Researcher: Which surface does this nanobody cover on its target, a lipid/polyisoprenoid-binding YceI-like domain-containing protein from an unclassified Gilvibacter?

The target sequence is MSVFAQIEHELSFTIKNFGVNVDGSFGASKVMGTLDLNNPQQTKLEATVDVKTIDTGNSTRDEHLKEAEYFDAVNFPEIRFRSIALAVVGLNNYQLSGILTIKGSSQEVAIPLELETDGSQYLKGELSINRLDFGVGGRSLILSKTVVISLRLEVPKS

The starting nanobody is QVQLVESGGGLVQAGGSLRLSCAASGRTFSINFMAWFRQAPGKEREFVAAVFRDGKIRYADSVKGRFTISRDNAKNTVFLQMNSLKPEDTAVYYCAADLSGRGDFYLNPDLYWGQGTQVTVSS

Modelled complex:
Amino acid sequence: MSVFAQIEHELSFTIKNFGVNVDGSFGASKVMGTLDLNNPQQTKLEATVDVKTIDTGNSTRDEHLKEAEYFDAVNFPEIRFRSIALAVVGLNNYQLSGILTIKGSSQEVAIPLELETDGSQYLKGELSINRLDFGVGGRSLILSKTVVISLRLEVPKS
Amino acid sequence: QVQLVESGGGLVQAGGSLRLSCAASGRTFSINFMAWFRQAPGKEREFVAAVFRDGKIRYADSVKGRFTISRDNAKNTVFLQMNSLKPEDTAVYYCAADLSGRGDFYLNPDLYWGQGTQVTVSS
């Protein structure tokens, strides 16, 4: 039985800068919807991330990332995801497809997810995106265009 | 304004070594970091190594353990010691300098470039 709920989650990202991984997160994010692995076709998820809460471990960089060249947080305060489908692609393996919107630009994405059980059930996966497809900063010889997003979603108990 | 002149490129057999030099002149007191980039035929220019005013050093993953960047502040010169060279290291190597003063937290540096020096590694 699928229930609309707030879904507990972990969300982080990694990008290379000067050949070194920079890890980041957002202090405020929300995932809402229905997620029932017995009825994956009924999955409907929406996520919002508050851009101004970005945290890369450096306050000067975090302020710079909120400026017009990067996230433009004044005009685009949220990153959004809206699901299309959760498909079963193998034993304990799923694919979550949906629309990712950053800085007013929308792209369809497919997120491979693996079911893990550790007391509770979790879907864990990674998504690689090209920040230039969303207009987040320009081309750079130092800052990578590839951003690796890591997520973990707790499957609600019925 | 700053001028950068590279030297030390050439032809070397795989497994060999080369040492590149980059001499800076002009407003050198404004330089925050100096760096090496390289560009192979048909590829985009890529970061290799950087040394900052405070002595901090950064390397691209592809060259870690084989290349060493160093600096002689008295002569405003940066060196790239390249050991264990591979055919894949064949490229034009460019020296670059950042005059923005923003350190390694900078997301979009304003780089000044040298003319480049060719490194060719034969198998």

Modeller: It covers the target's loop bearing Phe18, a helical stretch around Arg61 and Leu65, nearby Glu69 and Tyr70, and a greasy loop from Leu141 to Leu143. Every structure and binding outcome here is a computational prediction, not a measurement. Numbering is sequential along each chain, without an antibody scheme. Mutations are always in the nanobody, and each variant is compared with the template, the best design so far.

Researcher: What happens with tyrosine in place of Phe33 in CDR1 and asparagine in place of Phe52 in CDR2? Both original rings lie against target Phe18.

Modeller: The result is a predicted loss, with no reliable binding pose. Adding polarity around an exposed hydrophobic ring may be the cause.

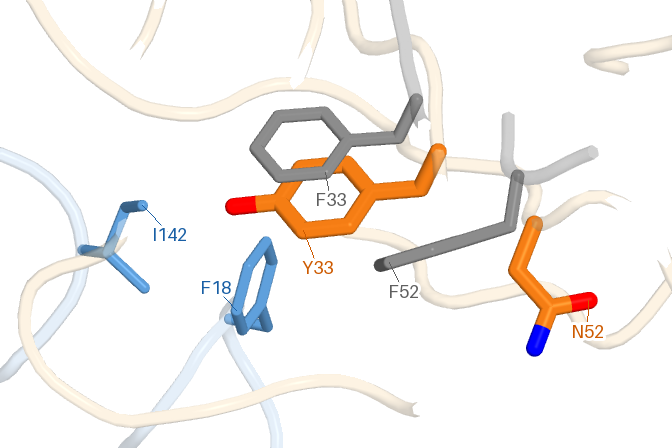
Tyr33 and Asn52 with target Phe18 and Ile142, showing old side chains in gray, new ones in orange and target residues in blue. Each close-up shows one of several predicted models, with close polar atoms joined by dashes; the discussion ignores those that don't recur across predictions.

Researcher: And arginine in place of Tyr59, with glycine in place of Pro109? The CDR2 tyrosine grazes target Phe18 and Gly19, and the CDR3 proline rests on Ile142.

Modeller: That brings a predicted gain and becomes the template. Arg59 remains peripheral and Gly109 has no lasting contact, but CDR3 shifts. Its Asp104 forms a salt bridge with target Arg61, and its Phe105 reaches Asn17 and Leu65. Glycine's flexibility may allow this, though neither mutation is tested alone.

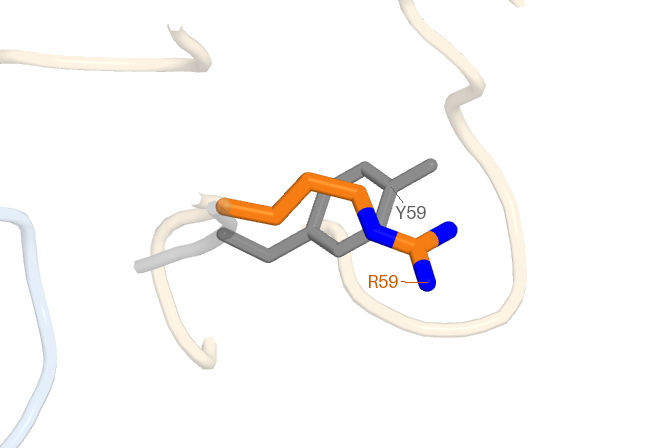
Arginine in place of Tyr59, with no target residue close enough to draw.

Researcher: Consider isoleucine in place of Phe33 and asparagine in place of Phe105. Phe33 now touches target Phe18 and Ile142, while Phe105 sits among Asn17, Val22, Arg61, Leu65, Tyr70 and Leu143.

Modeller: The predicted loss is large, and no dependable pose emerges. Asparagine is probably too small and polar for that largely hydrophobic hollow, and losing the ring at 33 may also matter.

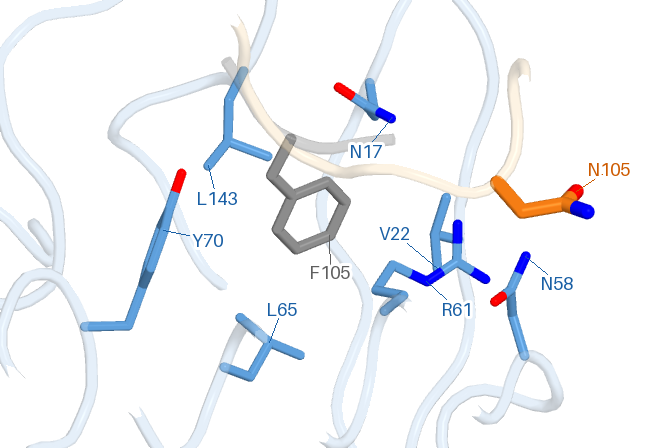
Asn105, laid onto the earlier pose, with target Asn17, Arg61, Leu65, Tyr70 and Leu143.

Researcher: What about leucine in place of Phe52, beside target Phe18, and glycine in place of Leu107, which covers Glu69, Tyr70, Gly137 and Gly138?

Modeller: They give a predicted loss. Leu52 has no stable contact, Gly107 only brushes Ser140 and Ile142, and binder Asn108 lets go of target Arg139. Both mutations remove packing surface, a likely cost.

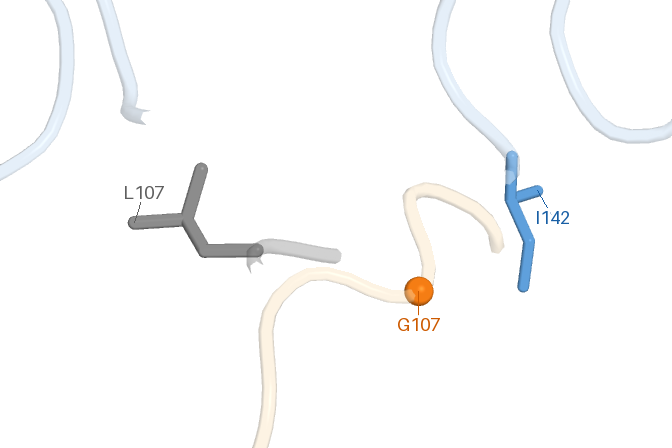
Gly107 near target Ile142, with the old binder laid onto the new pose.

Researcher: Suppose we put valine in place of Phe52 and glutamine in place of Arg58, both CDR2 contacts of target Phe18.

Modeller: A large predicted loss follows, with the placement uncertain. The shorter side chains presumably leave Phe18 poorly enclosed.

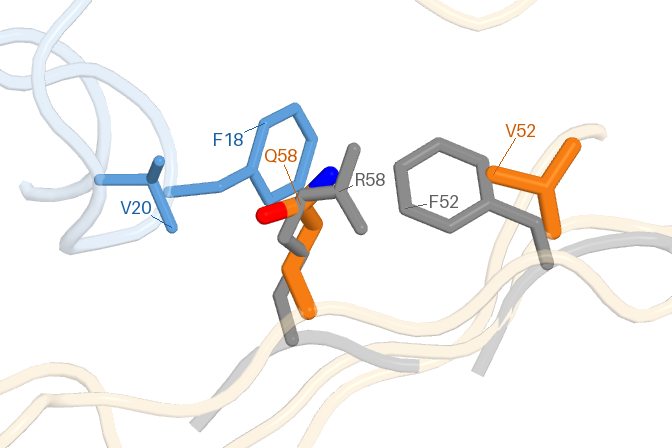
Val52 and Gln58 with target Phe18 and Val20.

Researcher: How about leucine in place of Ala50 and serine in place of Asp104? Ala50 touches target Phe18; Asp104 pairs with Arg61 and makes a backbone hydrogen bond to Asn17.

Modeller: This is a large predicted loss, without a trustworthy pose. Leucine may crowd Phe18, and serine has no charge to offer Arg61.

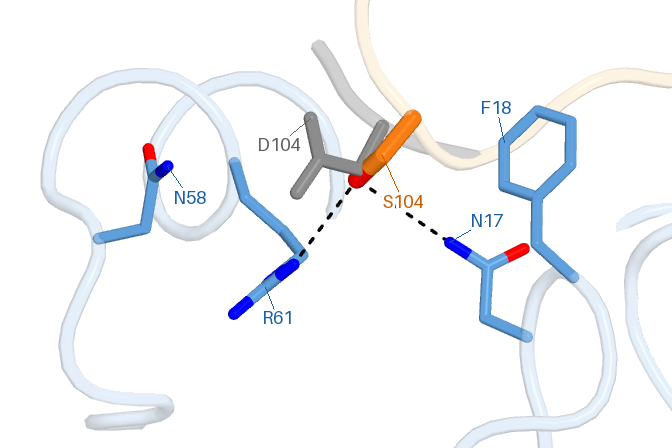
Ser104 with target Asn17, Phe18, Asn58 and Arg61.

Researcher: Take tyrosine in place of Phe52, against target Phe18, and tyrosine in place of Arg102, a CDR3 residue that contacts His64 and pairs with Glu67.

Modeller: The pair produces a large predicted loss and no convincing complex. The hydroxyl at 52 may fit badly, or this acidic edge of the target may need a positive partner.

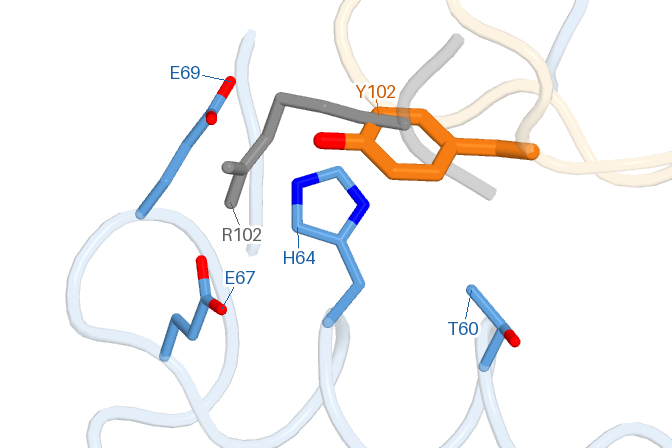
Tyr102 with target Thr60, His64, Glu67 and Glu69.

Researcher: What of leucine in place of Phe105 and isoleucine in place of Tyr106? Phe105 fills the hollow by target Leu65 and Tyr70; Tyr106 touches Phe18 and makes a backbone hydrogen bond to Ser140.

Modeller: Here the predicted gain is large, and both enter the template. Leu105 packs against target Arg61, His64, Leu65, Tyr70 and Leu143. Ile106 keeps the Ser140 bond and trades Phe18 for Ile142, while binder Asp104 moves against Phe18. Compact hydrophobic side chains may seat the loop better, but the credit belongs to the pair.

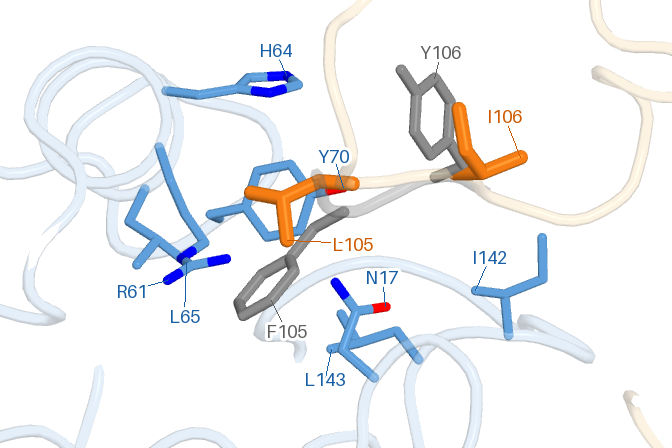
Leu105 and Ile106 with target Arg61, His64, Leu65, Tyr70, Ile142 and Leu143.

Researcher: And histidine in place of both Leu107 and Asn108? The leucine lies on target Glu69, Tyr70 and Gly138. The asparagine touches Ser140 and hydrogen-bonds to the backbone of Arg139 and Leu141.

Modeller: That means a large predicted loss. His107 moves to Ile142 and His108 bonds to Glu69, apparently a poor exchange for the backbone bonds. Binder Asp104 also loses Asn17 and Phe18.

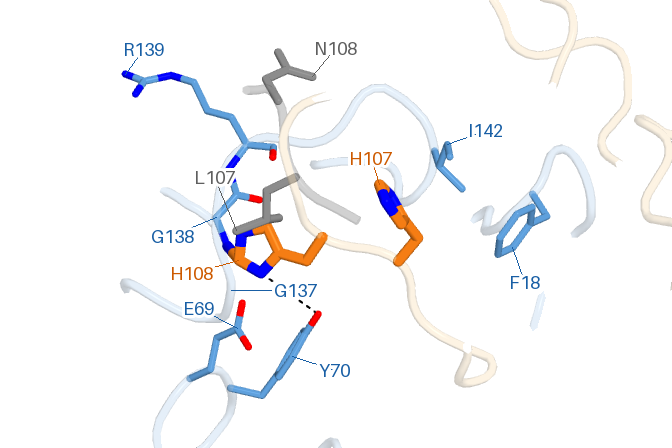
His107 and His108 with target Glu69, Tyr70, Arg139 and Ile142, the old binder laid onto the new pose.

Researcher: How does leucine in place of Phe33 fare alongside phenylalanine in place of Leu107? Phe33 bridges target Phe18 and Ile142, and Leu107 covers the Tyr70 patch.

Modeller: It comes out as a predicted loss. Phe107 covers much the same patch, but Leu33 hardly reaches Phe18, and the salt bridge from binder Asp61 to target Lys16 disappears. The missing ring at 33 is a plausible cause.

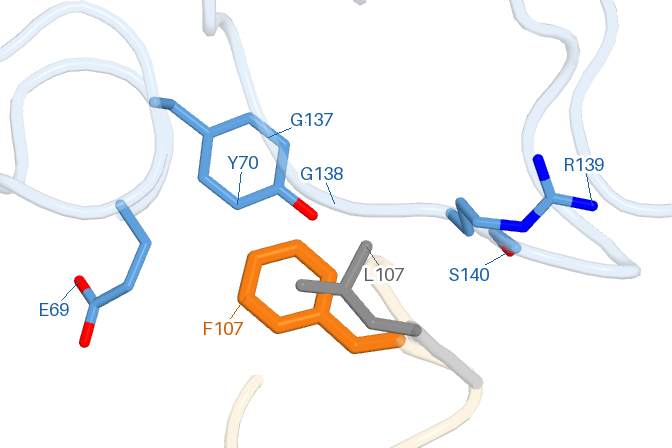
Phe107 with target Glu69, Tyr70 and Gly137 through Ser140.

Researcher: Now take serine in place of Phe29, tyrosine in place of Arg58 and lysine in place of Arg102. Phe29, in CDR1, has no persistent contact; Arg58 touches target Phe18, and Arg102 bonds to His64.

Modeller: Together they yield a predicted gain and join the template. Tyr58 spans target Phe18 and Val20, Lys102 forms a salt bridge with Glu69, and Leu105 adds a backbone hydrogen bond to Tyr70. Ser29 stays out of contact. Wider hydrophobic cover and the charge pair could both help.

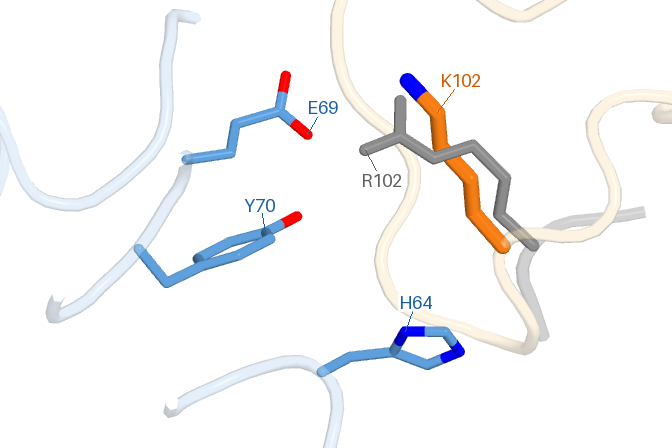
Lys102 with target His64, Glu69 and Tyr70.

Researcher: What about tyrosine in place of Arg59, leucine in place of Asn108 and lysine in place of Gly109? Arg59 skims target Phe18, Asn108 bonds to Arg139 and Leu141, and Gly109 has no regular partner.

Modeller: The outcome is a predicted loss. Tyr59 stays marginal, and salt bridges form from Lys109 to target Glu69 and from binder Glu44 to Arg139. Leu108 keeps the Arg139 bond but cannot hydrogen-bond through its side chain to Leu141, which may outweigh them.

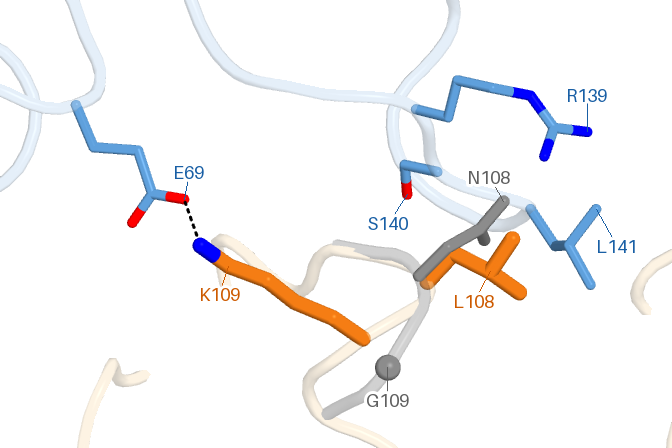
Leu108 and Lys109 with target Glu69, Arg139, Ser140 and Leu141.

Researcher: Consider phenylalanine in place of Tyr58, tyrosine in place of Arg59 and proline in place of Asp104. Tyr58 covers target Phe18 and Val20, Arg59 grazes Phe18, and Asp104 contacts Asn17, Phe18 and Arg61.

Modeller: A large predicted loss results. Contacts at 58 and 59 scarcely change. Pro104 keeps the Asn17 bond, but the Arg61 salt bridge goes, as does the bond from Leu105 to target Tyr70. That points toward position 104, without proving it.

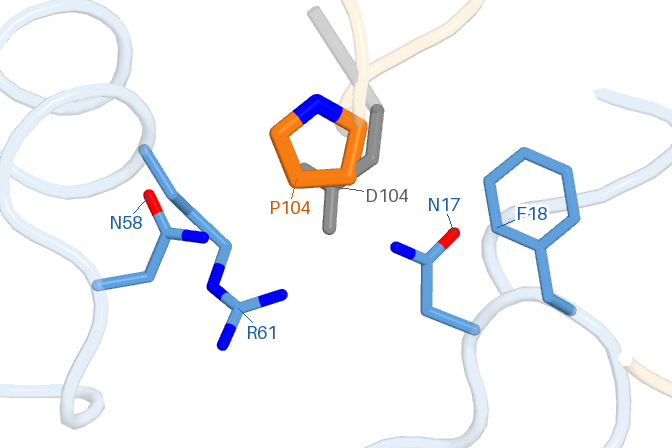
Pro104 with target Asn17, Phe18, Asn58 and Arg61.

Researcher: And just leucine in place of Asn108, which holds the target's Arg139 loop, with lysine in place of the contact-free Gly109?

Modeller: This too is a predicted loss, so the pair needs no change at 59 to do harm. Lys109 again meets target Glu69, Leu108 lacks the Leu141 hydrogen bond, and Leu107 slips off Tyr70. Losing glycine's flexibility may contribute.

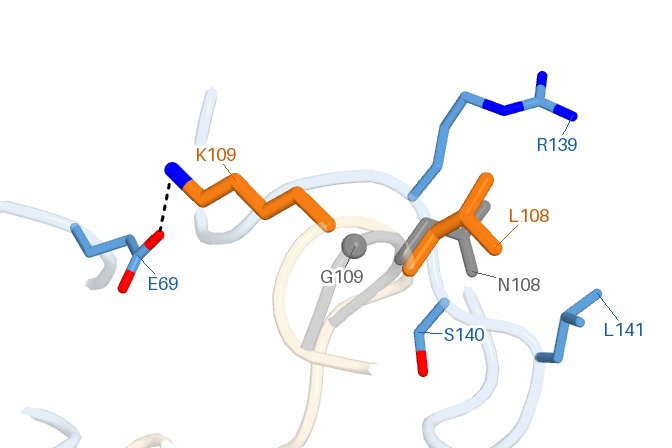
Leu108 and Lys109 beside target Glu69 and Arg139 through Leu141.

Researcher: Suppose serine in place of Phe52, isoleucine in place of Leu105 and proline in place of Leu107. The originals contact target Phe18, the Leu65 hollow and the Tyr70 patch, respectively.

Modeller: The combination gives a large predicted loss. Ser52 falls out of contact, Ile105 misses Leu143, and Pro107 only skims His64 and Glu69. Binder Asn108 also loses its backbone bond to target Arg139. Poorer packing at several sites probably adds up.

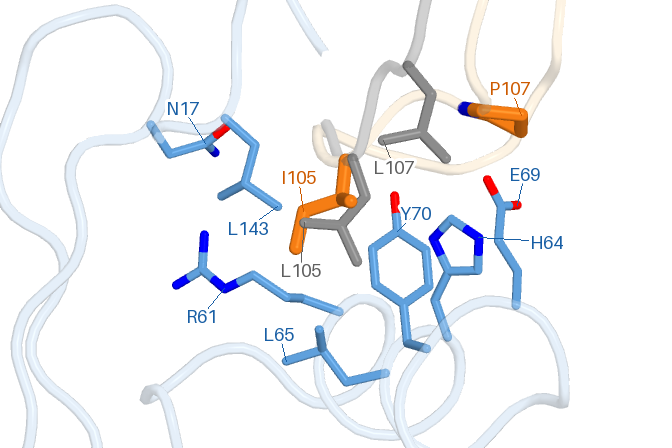
Ile105 and Pro107 with target His64, Leu65, Glu69, Tyr70 and Leu143.

Researcher: What about valine in place of Tyr58, leucine in place of Asp104 and phenylalanine in place of Leu107? Tyr58 spans target Phe18 and Val20, Asp104 pairs with Arg61, and Leu107 covers the Tyr70 patch.

Modeller: The predicted loss is large. Phe107 retains its contacts, but Val58 no longer reaches Val20 and Leu104 gives up Arg61. Every replacement of Asp104 accompanies a large predicted loss, suggesting its charge matters, although none is made alone.

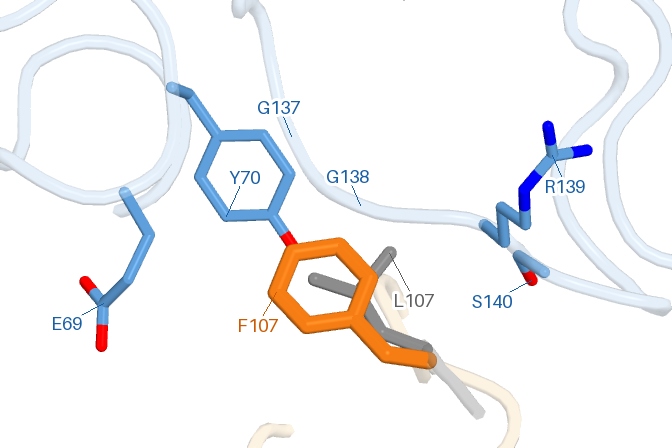
Phe107 beside target Glu69, Tyr70, Gly137 and Gly138.

Researcher: Which design is best overall?

Modeller: The template carrying Ser29, Tyr58, Arg59, Lys102, Leu105, Ile106 and Gly109 shows a large predicted gain over the start, with a confidently modelled interface.

Its sequence is QVQLVESGGGLVQAGGSLRLSCAASGRTSSINFMAWFRQAPGKEREFVAAVFRDGKIYRADSVKGRFTISRDNAKNTVFLQMNSLKPEDTAVYYCAADLSGKGDLILNGDLYWGQGTQVTVSS

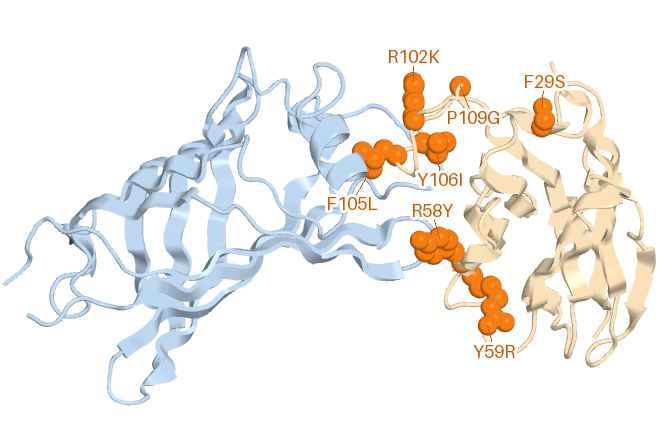
The final complex, with the target pale blue, the binder pale orange and side chains that differ from the start as orange spheres.

Researcher: So what does this target want from a binder?

Modeller: The predictions favor enclosing target Phe18 with the binder's aromatic Phe33, Phe47, Phe52 and Tyr58, plus a small Ala50. Framework Phe37, Arg45 and Trp113 cover target Leu141, and Asp61 pairs with Lys16.

In CDR3, they favor a positive residue at 102 near target Glu69, aspartate at 104 for Arg61, leucine at 105 in the hollow, isoleucine at 106 against Ile142, and leucine at 107 over Tyr70. Asparagine at 108 bonds to the target backbone, followed by a flexible glycine.

They disfavor shrinking or adding polarity to the rings at 33 and 52, removing the charge at 104, and trading the hydrogen bonding at 108 for new contacts with Glu69. Since the mutations come in groups, each single-position preference remains an inference.